# A nanobody against a Cohnella DUF421 domain-containing protein

Target, the DUF421 domain-containing protein from Cohnella: MDQTLSAKIRFAPLPYVLIMDGEVRDDNLDKLGRNRFWLRSQLRQRGIRSFKSVYYCSIDRRGKLYIAR

Starting nanobody, numbered sequentially along its chain: DVQLVESGGGLVQPGGSLRLSCAASGRTFSIDAMGWFRQAPGKEREFVVAILANGITLDAVSLEGRFTISRDNAKNTVYLQINSLRPEDTAVYYCASDRGRGLLGSFLPEEYDYWGQGTLVTVSS

Every complex described here is a computed model, and every binding outcome is a prediction, not a measurement.

## The periphery of CDR3

The starting nanobody is the template, the best design so far, against which a variant is judged. The first variant makes two changes in its CDR3, G100N and E111D, where neither old residue has a steady contact with the target. Predicted affinity falls, and the complex cannot be modeled with confidence. No lost contact explains this, though replacing a glycine or shortening an acidic side chain could alter the loop's shape.

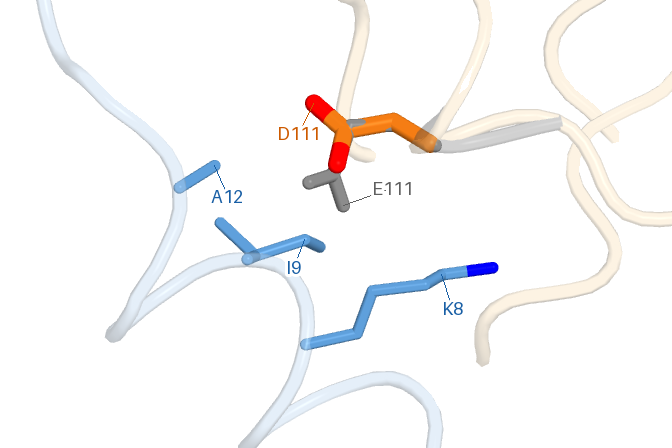
E111D laid onto the template's pose near target K8, I9 and A12, with the old side chain gray, the new one orange and target residues blue. Here and below, any dashes link polar atoms that lie close in one sampled model; the text goes by what most predictions agree on, which may be fewer bonds.

Y112F removes the hydroxyl from a CDR3 tyrosine that also has no regular partner on the target. Predicted affinity drops, and the binder's placement becomes uncertain. The hydroxyl may serve within the nanobody, but the interface offers no explanation.

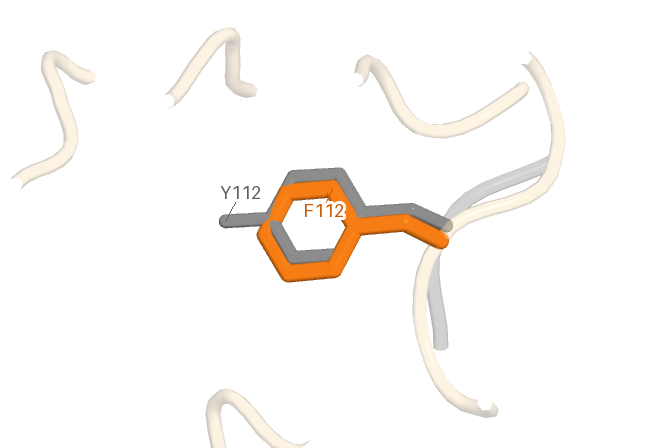
Y112F laid onto the template's pose, with no target residue near enough to draw.

## The surface around target Y56 and Y66

The next variant combines L58F in CDR2 with F107K in CDR3. Binder L58 nestles against target Y56, Y66 and I67, while binder F107 rests on target P15 and Y66. The pair lowers predicted affinity and leaves no reliable pose. A larger ring may crowd position 58, or a charge may suit position 107 poorly; the two effects cannot be separated.

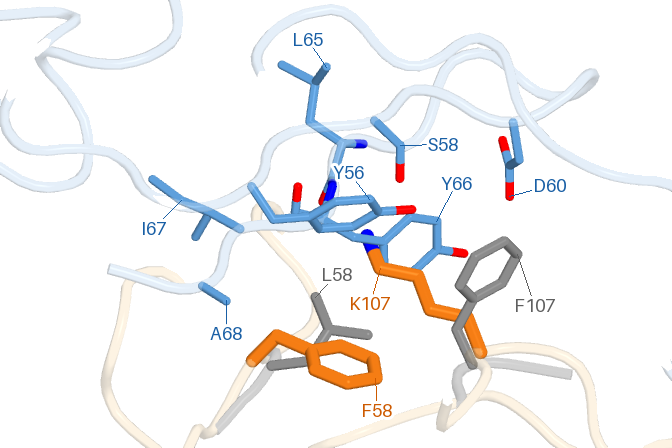
L58F and F107K laid onto the template's pose among target Y56, Y66, I67 and their neighbors.

Y112M returns to the tyrosine outside the contact surface and replaces its ring with a flexible chain. Predicted affinity falls, again without a settled pose. Since neither phenylalanine nor methionine stands in for it, tyrosine may help support CDR3.

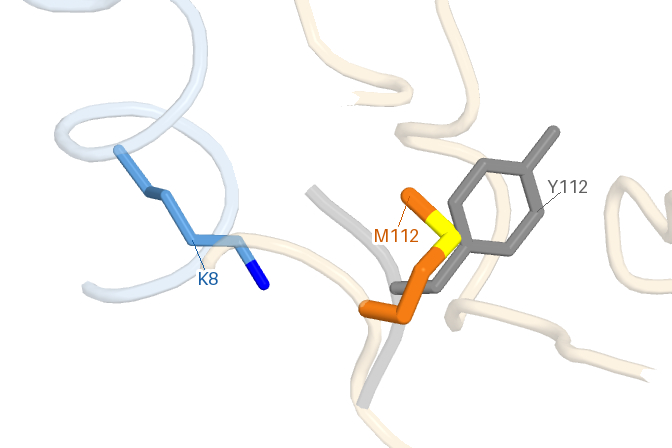
Y112M laid onto the template's pose near target K8.

F107D puts a short acid in place of the ring that covers target P15 and Y66. The result is a fall in predicted affinity, with no dependable model of the complex. Aspartate offers little surface for covering these rings, and its charge is probably costly to shield from water, especially near target D60.

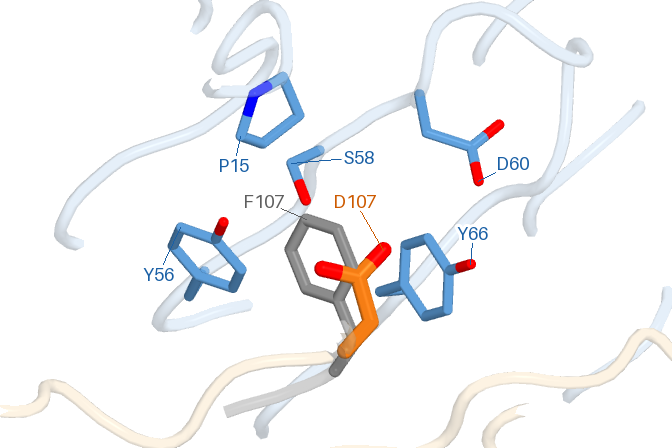
F107D laid onto the template's pose beside target P15, Y56, D60 and Y66.

F107W enlarges that same ring over target P15 and Y66, and E111Q neutralizes a glutamate with no steady contact. Predicted affinity holds about level, so the template stays. W107 keeps target Y66 and trades P15 for Y56, while Q111 remains unengaged. The site appears to have room for a larger aromatic, at least in this pairing.

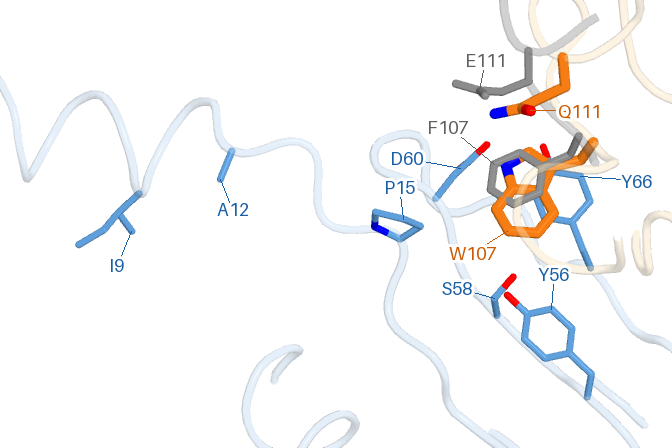
F107W and E111Q with target I9, A12, P15, Y56 and Y66.

D59E lengthens a CDR2 residue that forms a salt bridge with target R46 and a backbone hydrogen bond with target I67. It comes with L104F, at a CDR3 leucine lying against target P15 and Y56. Predicted affinity declines, and no clear binding arrangement emerges. Glutamate preserves the charge, so the added bulk at 104 is a plausible cause, though an unproven one.

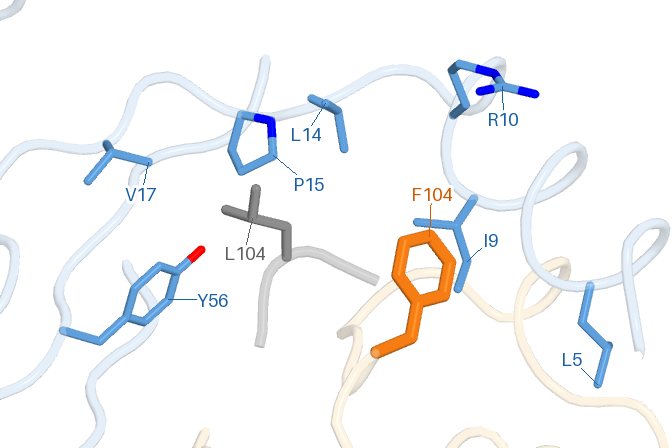
L104F laid onto the template's pose near target L14, P15, V17 and Y56.

With F107R, a long, positive side chain replaces the ring on target P15 and Y66. Here too predicted affinity falls and the pose is unresolved. Both single changes to a charged residue have now lost ground, which suggests that this patch prefers a neutral cover to a charge of either sign.

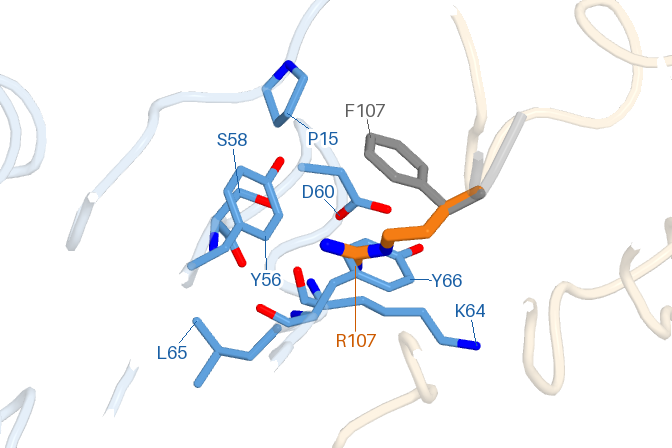
F107R laid onto the template's pose near target P15, D60, K64 and Y66.

L103W enlarges a CDR3 leucine that touches target Y55 and Y56, while F107V shrinks the residue over target P15 and Y66. Predicted affinity is essentially unchanged, and the template is kept. The pose, however, shifts. W103 now meets target K8 and I9 and forms a backbone hydrogen bond with R10, while V107 retains only Y66. Binder L58 gains target F11, binder L104 exchanges target Y56 for R10, and binder G105 hydrogen-bonds to the R10 backbone. The new contacts seem to offset those surrendered, so a level outcome can conceal a rearranged interface.

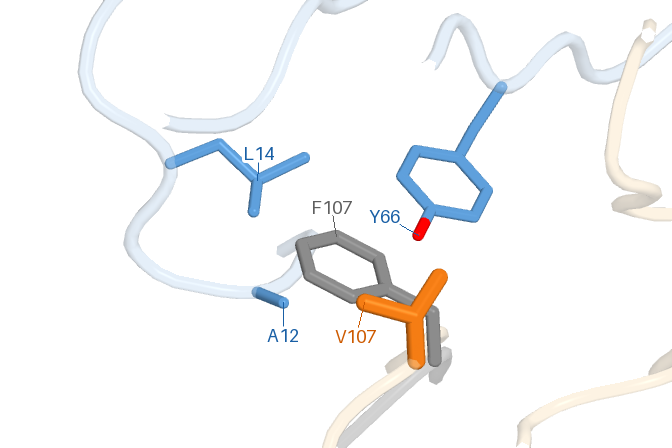
F107V near target A12, L14 and Y66, with the old binder laid onto the new pose.

Two CDR3 leucines become aromatic in L103F and L108F. The first lies against target Y55 and Y56, and the second only grazes target P13. Down goes predicted affinity, along with confidence in the pose. One or both rings may fit poorly, although the tryptophan accommodated at 103 argues against a simple size limit there.

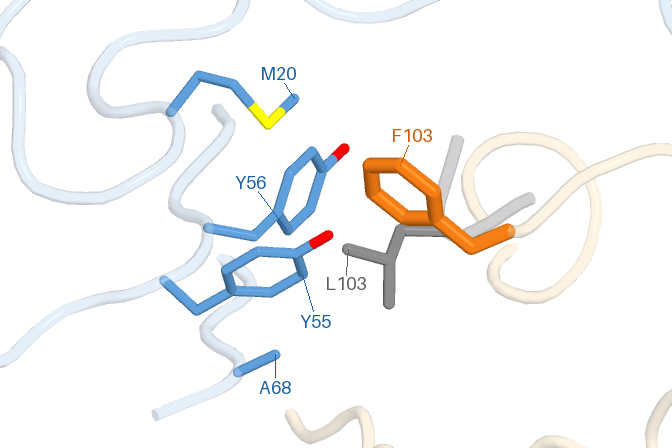
L103F laid onto the template's pose among target M20, Y55, Y56 and A68.

F107N swaps the ring on target P15 and Y66 for a small amide, and D113Y alters a CDR3 residue with no lasting target contact. Predicted affinity falls, and the model gives no trustworthy placement. Asparagine may be too small and polar to cover the patch, but the change at 113 could also contribute.

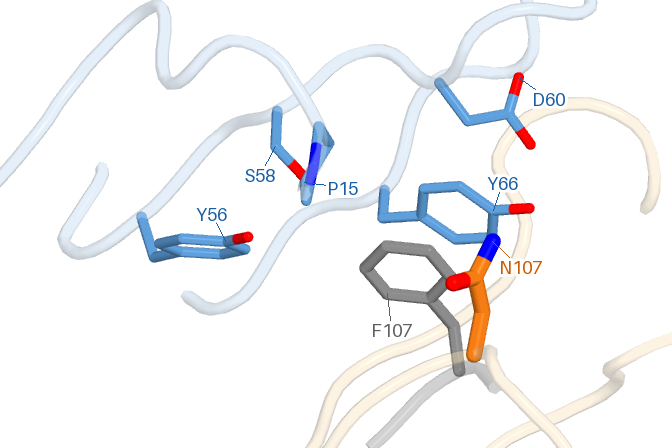
F107N laid onto the template's pose near target P15, Y56 and Y66.

## Target R46 and the binder's loops

D59F removes the acid that pairs with target R46, at the position whose backbone bonds to target I67. It is joined by L108F, at the leucine that brushes target P13. This variant has lower predicted affinity and an uncertain pose. Phenylalanine cannot form the salt bridge, a likely cost, but L108F has now appeared in two weaker predictions and may share the blame.

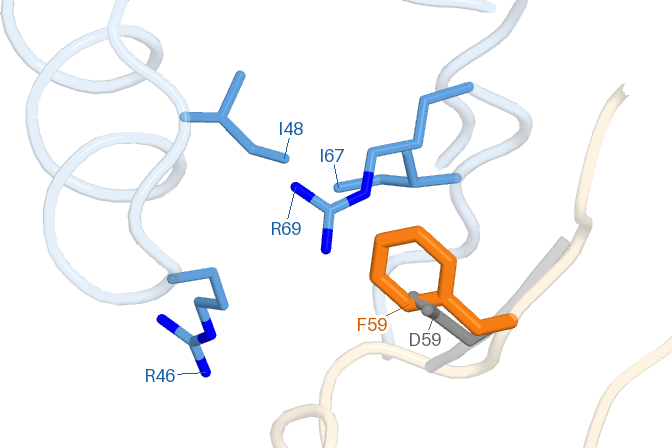
D59F with target R46, I48, I67 and R69.

G100Y adds a ring at a CDR3 glycine with no steady target contact, and F107H places a smaller, more polar ring over target P15 and Y66. Predicted affinity rises, and this variant becomes the template. H107 stays against target Y66, while Y100 finds no regular partner, so the contacts do not account for the gain. Tyrosine might steady the loop, or histidine, flat and usually neutral, might better suit a patch bordered by target S58 and D60.

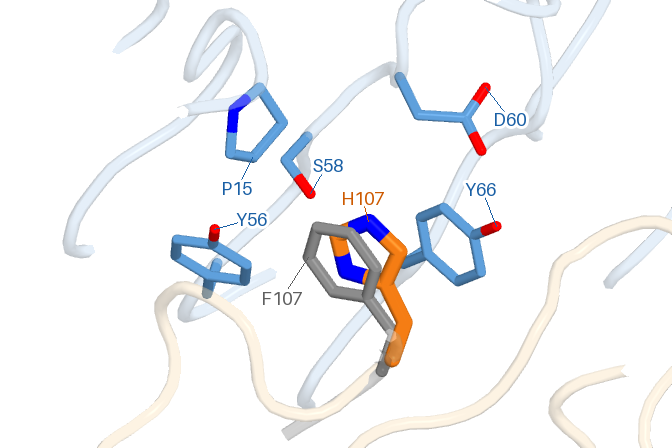
F107H among target P15, Y56, S58, D60 and Y66.

On this template, D59E again lengthens the residue that engages target R46 and I67, now alongside D98S at a CDR3 position with no steady contact. The pair raises predicted affinity, and both changes are carried forward. E59 keeps the salt bridge and backbone hydrogen bond and adds a packing contact with target I67, probably through its extra methylene. S98 remains unengaged, but its effect cannot be separated out. The earlier loss with D59E may therefore reflect L104F or the different template.

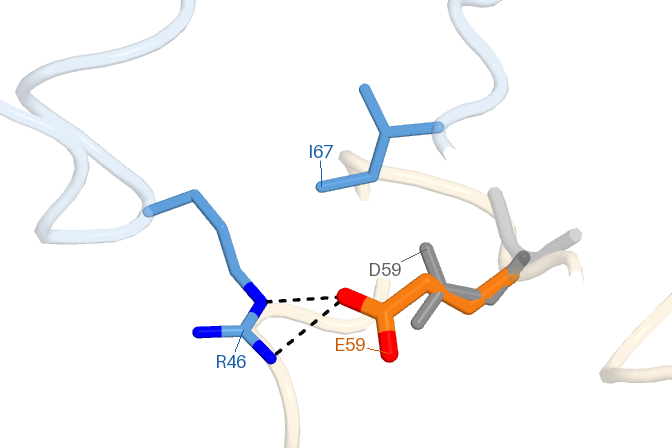
D59E with target R46 and I67.

## The rim and center of the CDR3 contact

E111R reverses the charge of a binder residue that, in the current template, lightly touches target K8. Predicted affinity rises sharply, and the variant takes over as the template. R111 makes only a glancing contact with target L14, too little to explain so large a gain. Simple charge attraction is also unconvincing, since nearby target K8 and R10 are positive. An effect on the shape of CDR3 is possible.

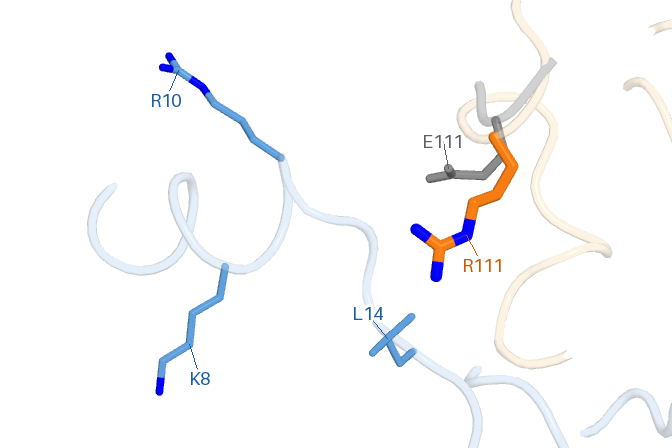
E111R near target K8, R10 and L14.

H107F restores the original ring where histidine now touches both target P15 and Y66, and L108I reshapes a leucine that skims target A12 and P13. Predicted affinity falls steeply, so the template stands. F107 makes the same contacts as histidine, whereas I108 loses its light hold on the target. Histidine's polarity may matter, or isoleucine's branching near the backbone may disturb the loop; the pair does not tell us which.

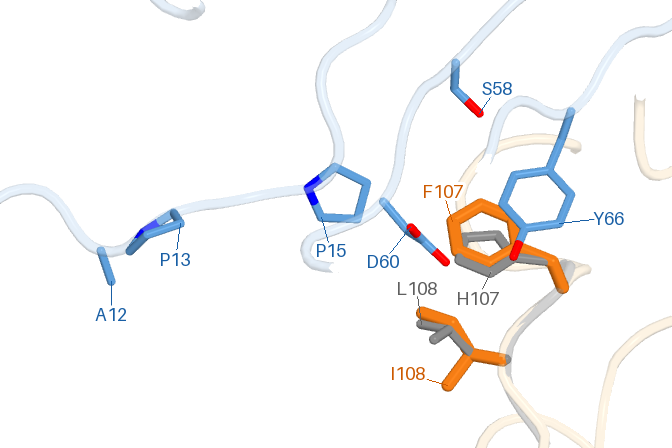
H107F and L108I with target A12, P13, P15 and Y66.

E59V replaces the glutamate that pairs with target R46 and both touches and hydrogen-bonds to target I67. H107L replaces the ring on target P15 and Y66. There is a large fall in predicted affinity, and no convincing pose remains. Valine necessarily forfeits the salt bridge, and leucine lacks a flat face to lay against the target's rings. Either loss could contribute.

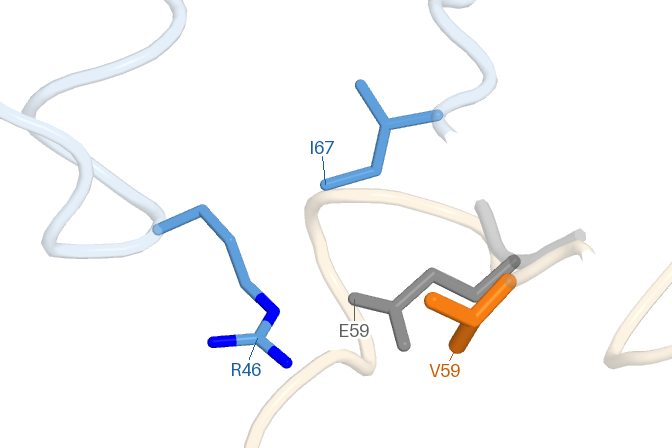
E59V laid onto the template's pose beside target R46 and I67.

## What the target asks of a binder

The best design carries D59E, D98S, G100Y, F107H and E111R. Its predicted affinity is far above that of the start, and its interface is modeled with confidence.

Final nanobody: DVQLVESGGGLVQPGGSLRLSCAASGRTFSIDAMGWFRQAPGKEREFVVAILANGITLEAVSLEGRFTISRDNAKNTVYLQINSLRPEDTAVYYCASSRYRGLLGSHLPERYDYWGQGTLVTVSS

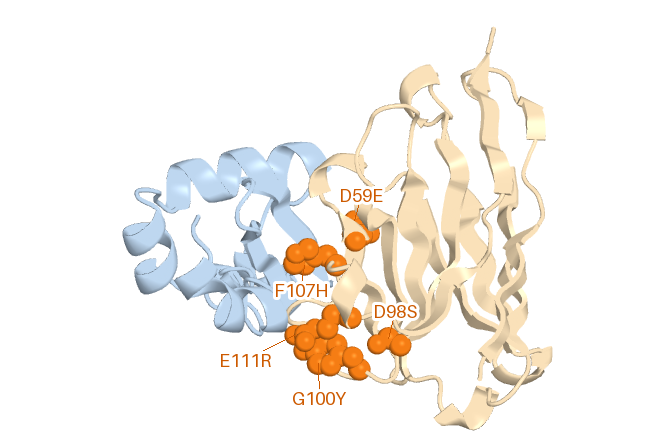
The final complex, with the target pale blue, the binder pale orange and side chains that differ from the start as orange spheres.

The predictions favor nonpolar cover for the target's strands. Binder I56 and L58 lie over target Y55, Y56, Y66 and I67, and framework F47, A60 and V61 extend that cover along target L65 to I67. The backbones of binder E59 and V61 hydrogen-bond to target I67 and L65. From CDR3, L103 meets target Y55, Y56 and A68, and L104 meets the target loop at L14 and P15.

Around this core, binder acids answer the target's positive residues: E59 pairs with R46, E44 with R62 and E46 with K64. The two framework acids were never varied, so their importance rests on the modeled contacts alone.

In CDR3, the predictions favor a neutral ring at 107 over target P15 and Y66, with histidine in the best combination. They also favor arginine at 111, the only gain traced to a single change, and keeping Y112 and L108. Y100 and S98 belong to the best design, though their separate effects are unknown. The predictions weigh against aspartate or arginine at 107 and, on the evidence of paired changes only, against losing the acid at 59 or putting phenylalanine at 58, 103, 104 or 108.